# Side-chain swaps in a nanobody against an armadillo repeat protein

The target is an armadillo repeat-containing domain-containing protein from Aegilops tauschii subsp. strangulata.

Target sequence: MKDLLSSALVEYVIHVLDPANASVITQCGGIPLVVQCLSSPVKNTVNYALGALYYLCNPSTKNEILKPDVHRIIRDYSAAGAVNSSFSNLANAFLDKHVNS

Starting nanobody, numbered sequentially along the chain: QVQLVETGGGLVQAGGSLRLSCAASGSTSSIYLMGWFRQAPGKEREFVATIDMNDGSTYYADSVKGRFTISRDNGKNMVYLQMHSLKPEDTAIYYCAALALERRPPRTLDHYWGQGTQVTVSS

Predicted complex (target, then binder):
């Protein structure tokens, strides 16, 4: 089950490597699924979700993504650098681009 | 910045094998994912395989599972796609891609593409 779920999530992240796919994922209702992955106990799932959200977030999707609880989760990851530098770096890239810019 | 150069493409008969290489240069320590996409004539570019540059985890499209293997060298400057049991449907331009995380503020997540290498599988 985790392997199948991780494969599907990687597909979302990998598709955003091609910027055209972020729009398709948004139109297909994929954003809530990626957001749910931020609470995963699996490290790679959280990393890939943060990377995907970096490209999925734009002025038209920002309010859907940055609800107060999601904003708090991302800030908590940004502050956790001593515990997990990968989460902190990806979370800070998201905040720098979409919140603190 | 990151630059990607693919090599190893060519003409091969169905059932044959090829190994593609992607040489990464520039800020390669910032790369967190590398992978391969392909584009056949008249089709959209599609995912083939990716490797996590931190822990070596690999992920594959269903259409290539069991036939293709992605790997990297110890220096993390080279990524390989070993292709076996090639089919005419595998004919495409194969692109190396990288997702790089700039760790100095302002932090950015940047994507890079190579120029592509042609793979042609004849029946």

Every structure and outcome here is a computed prediction, with no binding measurements behind it.

1. The first candidate swaps the nanobody's tyrosine 59 to aspartate and proline 106 to arginine. Tyr59, in CDR2, touches target Val10 and hydrogen-bonds to Asn44 and Tyr48; Pro106, in CDR3, grazes target Asp96. The pair is predicted to be very harmful. No reliable binding pose emerges, and neither swap can be blamed alone.

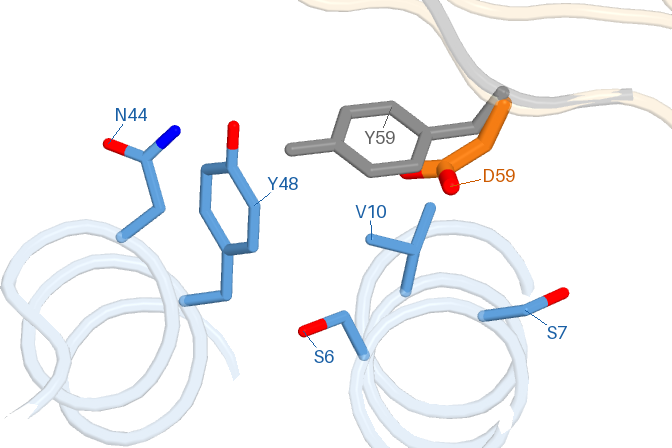
Tyrosine 59 to aspartate, laid onto the parent's pose near target Val10, Asn44 and Tyr48, with the old side chain gray, the new orange and target residues blue. Dashes in these pictures mark polar contacts in a single prediction; the text goes by what most predictions agree on, which may be fewer bonds.

2. Next come aspartate 55 to glutamate and proline 106 to histidine. Asp55, in CDR2, hydrogen-bonds to target Asn44, while Pro106 skims target Asp96. This candidate is predicted to be strongly deleterious and cannot be placed with confidence. Glutamate may overreach its partner, though histidine could also be responsible.

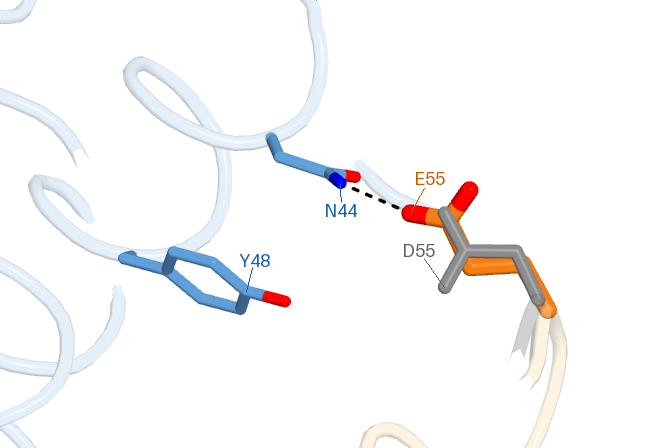
Aspartate 55 to glutamate, beside target Asn44 and Tyr48.

3. Aspartate 52 to asparagine alters a CDR2 residue that rests against target Tyr48 and hydrogen-bonds to it. The swap is predicted to be very harmful, leaving no dependable pose. The two side chains are similar in shape, so the charge or hydrogen-bonding pattern probably matters.

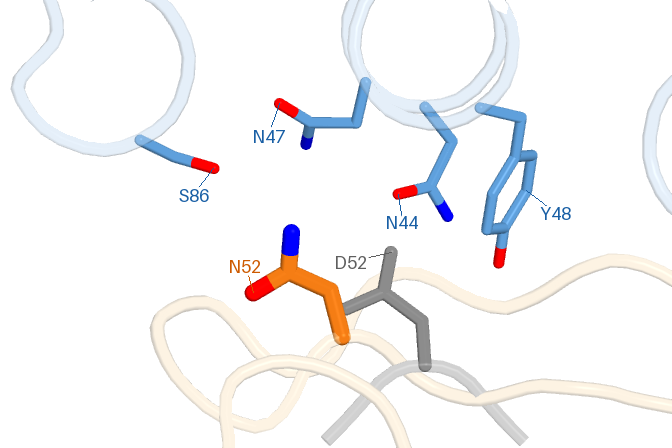
Aspartate 52 to asparagine, with target Asn44, Asn47, Tyr48 and Ser86.

4. This candidate swaps leucine 99 to phenylalanine and leucines 33, 101 and 109 to isoleucine. In CDR1, Leu33 touches target Tyr48. In CDR3, Leu99 meets target Leu17 and Tyr55, Leu101 meets Asn89 and Leu90, and Leu109 meets Gly51, Tyr54, Tyr55 and Leu90. The set is predicted to be highly deleterious. Its pose is uncertain, suggesting that hydrophobicity without the matching shape is insufficient.

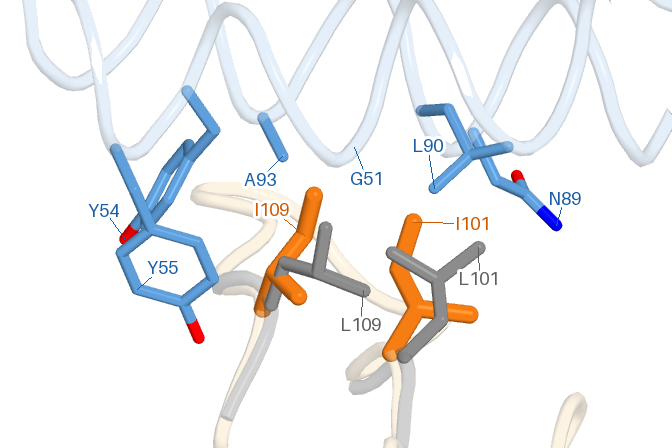
Leucines 109 and 101 to isoleucine, near target Tyr54, Tyr55, Asn89 and Leu90.

5. Leucine 109 to valine shortens the side chain lying against target Gly51, Tyr54, Tyr55 and Leu90. It is predicted to be harmful. Valine still touches both tyrosines but loses Gly51, Leu90 and a backbone hydrogen bond to Tyr54. Glycine leaves a hollow on a helix surface, and leucine likely has the reach to fill it.

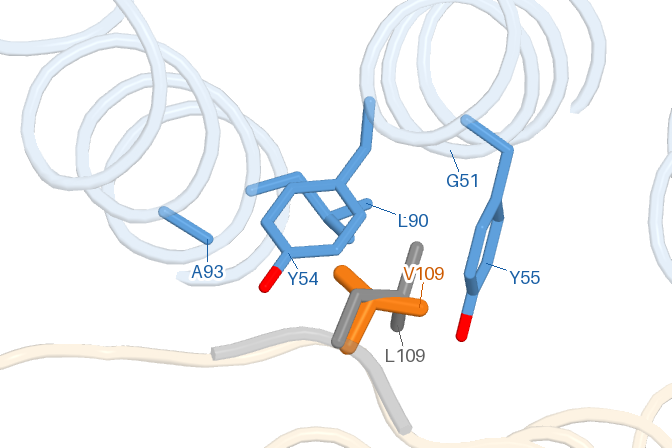
Leucine 109 to valine, among target Gly51, Tyr54, Tyr55 and Leu90.

6. Here the swaps are leucine 99 to tryptophan and histidine 111 to aspartate, both in CDR3. Leu99 touches target Leu17 and Tyr55; His111 touches target Pro19 and hydrogen-bonds to Tyr55. The pair is predicted to be beneficial and becomes the parent. Those contacts persist, while Trp99 adds a hydrogen bond to the Leu17 backbone and Asp111 settles against Tyr55. Target Tyr48 also switches its hydrogen bond from binder Asp52 to Thr50. Tryptophan's ring NH, a donor leucine lacks, may contribute, though neither swap is tested alone.

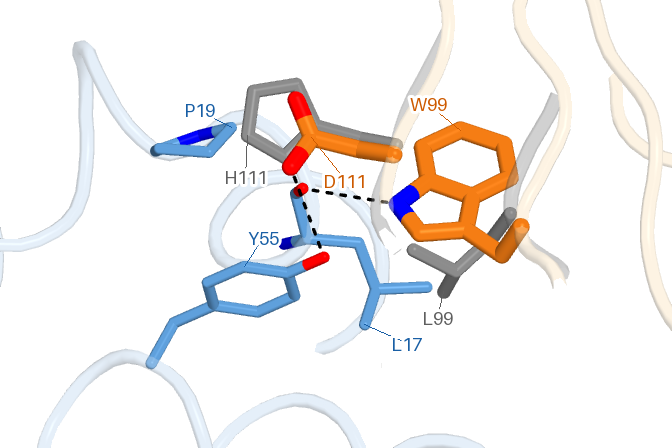
Histidine 111 to aspartate and leucine 99 to tryptophan, with target Leu17, Pro19 and Tyr55.

7. Arginine 103 to threonine changes a CDR3 residue with no consistent target contact. The swap is predicted to be helpful and is carried forward. Threonine only brushes target Asn89, too little to explain the gain.

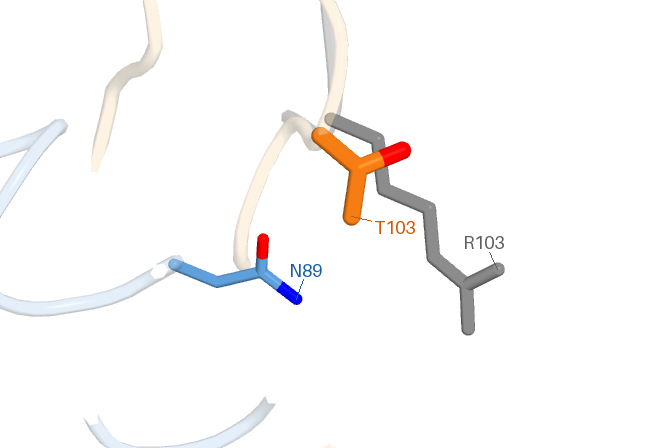
Arginine 103 to threonine, near target Asn89.

8. Aspartate 55 to proline replaces a residue that now forms a salt bridge with target Lys43. This is predicted to be deleterious. Proline makes no lasting contact, and the lost charge pair or a stiffer loop could account for the cost.

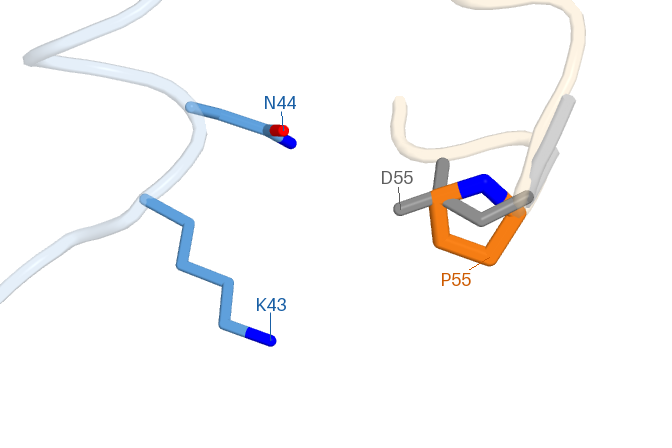
Aspartate 55 to proline, beside target Lys43 and Asn44.

9. This candidate combines aspartate 52 to serine, serine 57 to aspartate, tyrosine 59 to phenylalanine and leucine 109 to serine. In the parent's CDR2, Asp52 grazes target Asn44, Ser57 hydrogen-bonds to it, and Tyr59 bonds to target Ser7 while touching Val10, Glu11 and Ile14. Leu109 covers target Gly51, Tyr54 and Tyr55. The combination is predicted to be very harmful, with no trustworthy pose. It may weaken polar and hydrophobic contacts at once.

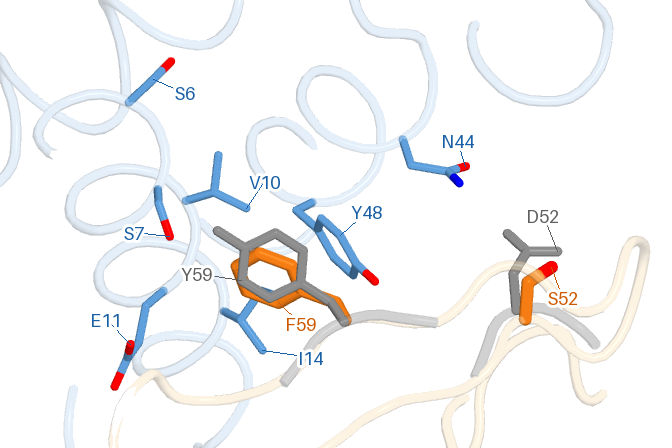
Tyrosine 59 to phenylalanine and aspartate 52 to serine, laid onto the parent's pose near target Ser7, Val10, Glu11, Ile14 and Asn44.

10. The swaps are aspartate 52 to leucine, serine 57 to asparagine, arginine 107 to lysine and threonine 108 to aspartate. The first two sit by target Asn44. In CDR3, Arg107 contacts target Asn92, Ala93 and Asp96, and Thr108 skims target Tyr54 and Ala93. The result is predicted to be strongly deleterious. Lys107 and Asp108 gain hydrogen bonds to target Asn89 and Tyr54, but position 57 loses its bond and binder Asp55 loses target Lys43. The CDR2 losses may outweigh the gains.

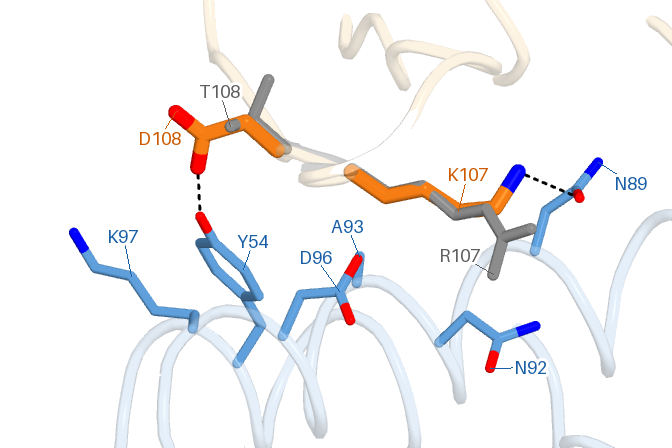
Arginine 107 to lysine and threonine 108 to aspartate, with target Tyr54, Asn89, Asn92, Ala93 and Asp96.

11. Tryptophan 99 to leucine and threonine 103 to arginine accompany proline 105 to arginine and aspartate 111 to asparagine. Trp99 and Asp111 together cover target Leu17, Pro19 and Tyr55, while Thr103 and Pro105 brush target Asn89 and Asp96. These CDR3 swaps are predicted to be very harmful. The hydrogen bond to Leu17, the Pro19 contact and salt bridges to target Asp18 and Lys43 all disappear, and any could contribute.

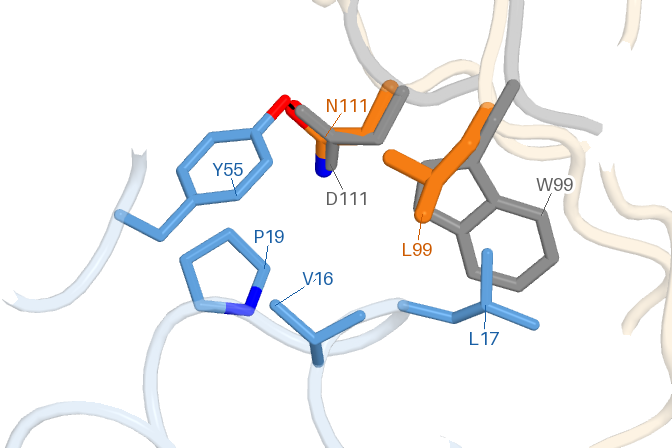
Aspartate 111 to asparagine and tryptophan 99 to leucine, near target Leu17, Pro19 and Tyr55.

12. Proline 106 to isoleucine is paired with leucine 109 to valine. Pro106 grazes target Asp96, and Leu109 lies on target Gly51, Tyr54 and Tyr55. The pairing is predicted to be highly deleterious. Ile106 finds no stable partner, and Val109 again misses Gly51, consistent with valine being too short.

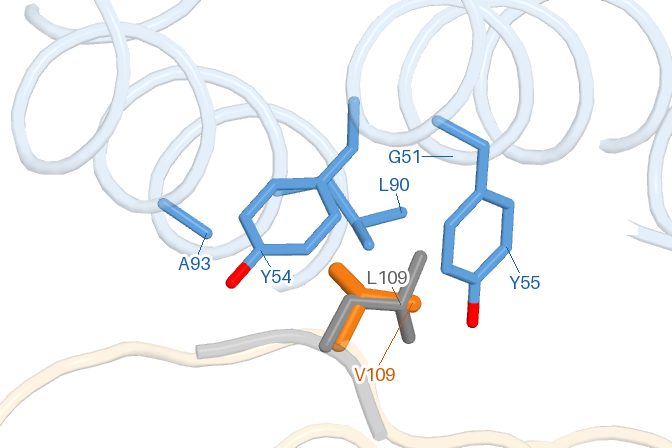
Leucine 109 to valine, with target Gly51, Tyr54 and Tyr55.

13. This candidate takes tryptophan 99 to leucine, leucine 101 to isoleucine, arginine 107 to isoleucine and aspartate 111 to glutamine. Trp99 and Asp111 meet target Leu17, Pro19 and Tyr55; Leu101 and Arg107 line the target helix from Asn89 to Asp96. It is predicted to be very harmful. Both isoleucines keep their predecessors' contacts, while Gln111 takes over the bond to Leu17 and leaves Pro19 and Tyr55. That shift may be costly, as may the loss of binder Asp55's salt bridge.

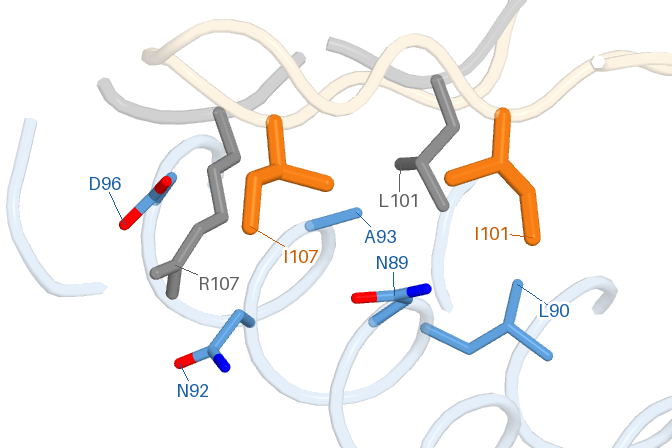
Arginine 107 and leucine 101 to isoleucine, along target Asn89, Leu90, Asn92, Ala93 and Asp96.

14. Proline 106 to tyrosine changes a residue in only glancing contact with target Asp96. The swap is predicted to be strongly deleterious. Tyrosine gains no steady contact, and binder Arg107 loses its backbone hydrogen bond to Asp96, suggesting that this particular replacement shifts the loop.

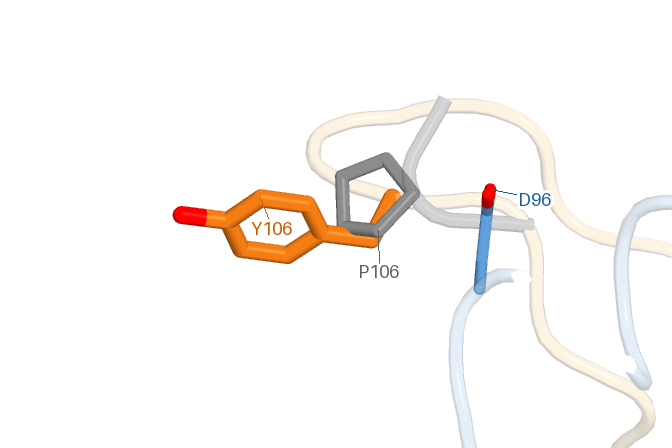
Proline 106 to tyrosine, near target Asp96.

15. Tyrosine 59 to aspartate and proline 106 to arginine return, with leucine 101 to valine and aspartate 110 to glutamate. Tyr59 contacts target Ser7, Val10, Glu11 and Ile14, and Leu101 touches target Asn89 and Leu90. Pro106 and Asp110 skim target Asp96 and Tyr55. The set is predicted to be beneficial and becomes the parent. Asp59 touches target Ile14 and hydrogen-bonds to Tyr48, Arg106 brushes target Asp96, Asn100 and Ser101, and the other two keep their contacts. Given the first candidate's outcome, the effect of the swaps at 59 and 106 appears to depend on the surrounding sequence.

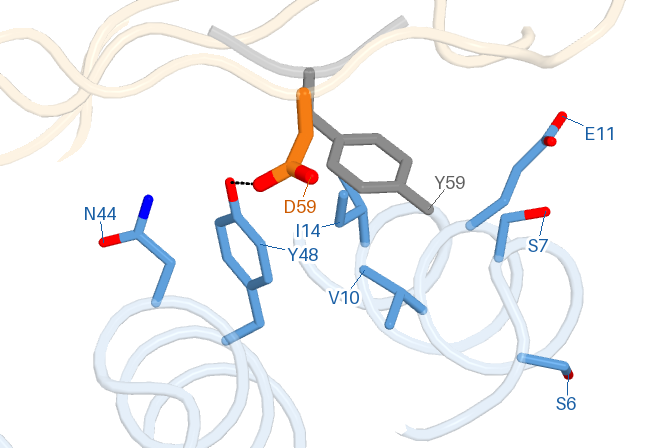
Tyrosine 59 to aspartate, among target Ser7, Val10, Glu11, Ile14 and Tyr48.

16. Tryptophan 99 to leucine comes with arginine 107 to threonine. Trp99 hydrogen-bonds to the target's Leu17 backbone, and Arg107 now forms a salt bridge with target Asp96. The pair is predicted to be very harmful. No convincing pose remains, perhaps because the new side chains can supply neither interaction.

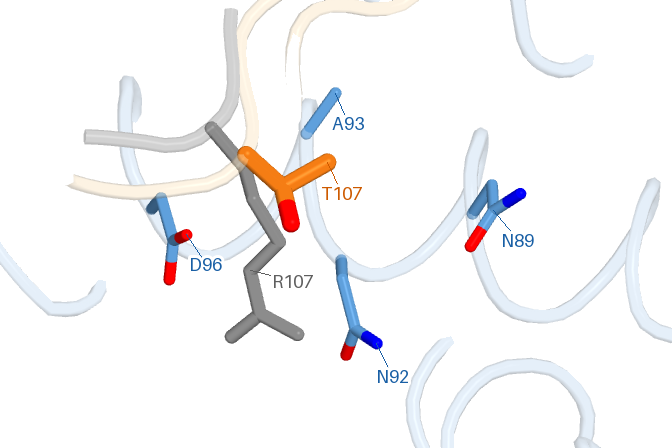
Arginine 107 to threonine, beside target Asn89, Asn92, Ala93 and Asp96.

17. Tyrosine 32 to phenylalanine and leucine 33 to valine, in CDR1, join valine 101 to lysine and arginine 106 to lysine. Tyr32 and Val101 touch target Leu90, Leu33 touches target Tyr48, and Arg106 grazes the target's C-terminal end. This candidate is predicted to be highly deleterious, and its placement is unreliable. A charge beside hydrophobic Leu90 is one possible cause.

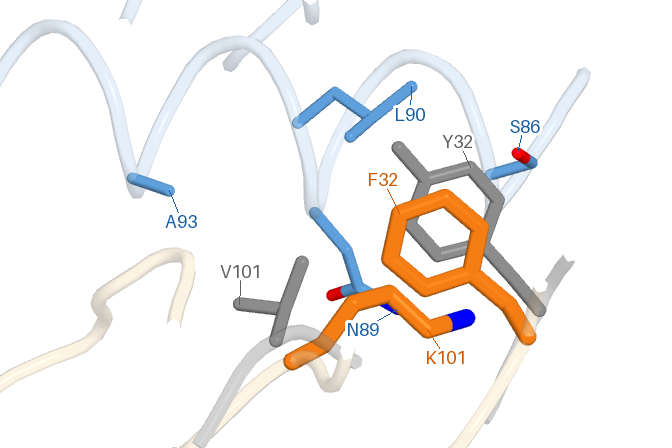
Valine 101 to lysine and tyrosine 32 to phenylalanine, near target Ser86, Asn89, Leu90 and Ala93.

The best design is candidate 15, predicted to be far better than the start. It carries Asp59, Trp99, Val101, Thr103, Arg106, Glu110 and Asp111.

Final sequence: QVQLVETGGGLVQAGGSLRLSCAASGSTSSIYLMGWFRQAPGKEREFVATIDMNDGSTDYADSVKGRFTISRDNGKNMVYLQMHSLKPEDTAIYYCAAWAVETRPRRTLEDYWGQGTQVTVSS

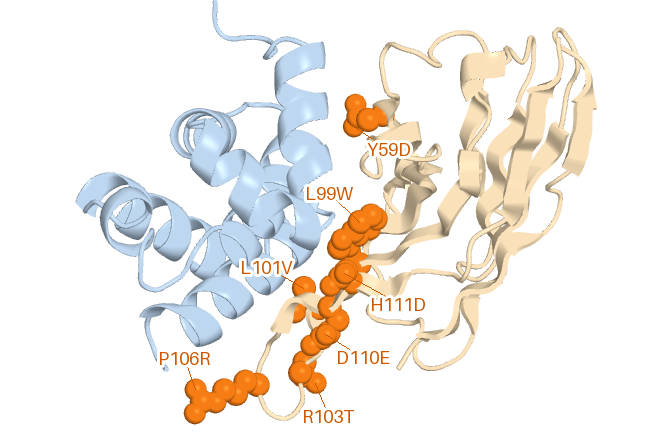
The final complex, with the target pale blue, the nanobody pale orange and side chains that differ from the start as orange spheres.

In CDR3, the predictions favor leucine at 109 to reach target Gly51 beside Tyr54 and Tyr55, and tryptophan at 99 together with aspartate at 111 to cover target Leu17, Pro19 and Tyr55. The favored designs also have an aliphatic residue at 101 against target Leu90, arginine at 107 by target Asp96, and threonine rather than arginine at 103.

In CDR2, they favor aspartates at 52 and 55 near target Lys43, with hydrogen-bonding side chains at 57 for target Asn44 and at 50 and 59 for target Tyr48. Binder Tyr32 and Leu33 add packing, as do untested framework residues around target Ile14 and Asp18. The predictions argue against shortening the binder's Leu109, removing the acid at 52 or 55, or placing tyrosine at 106.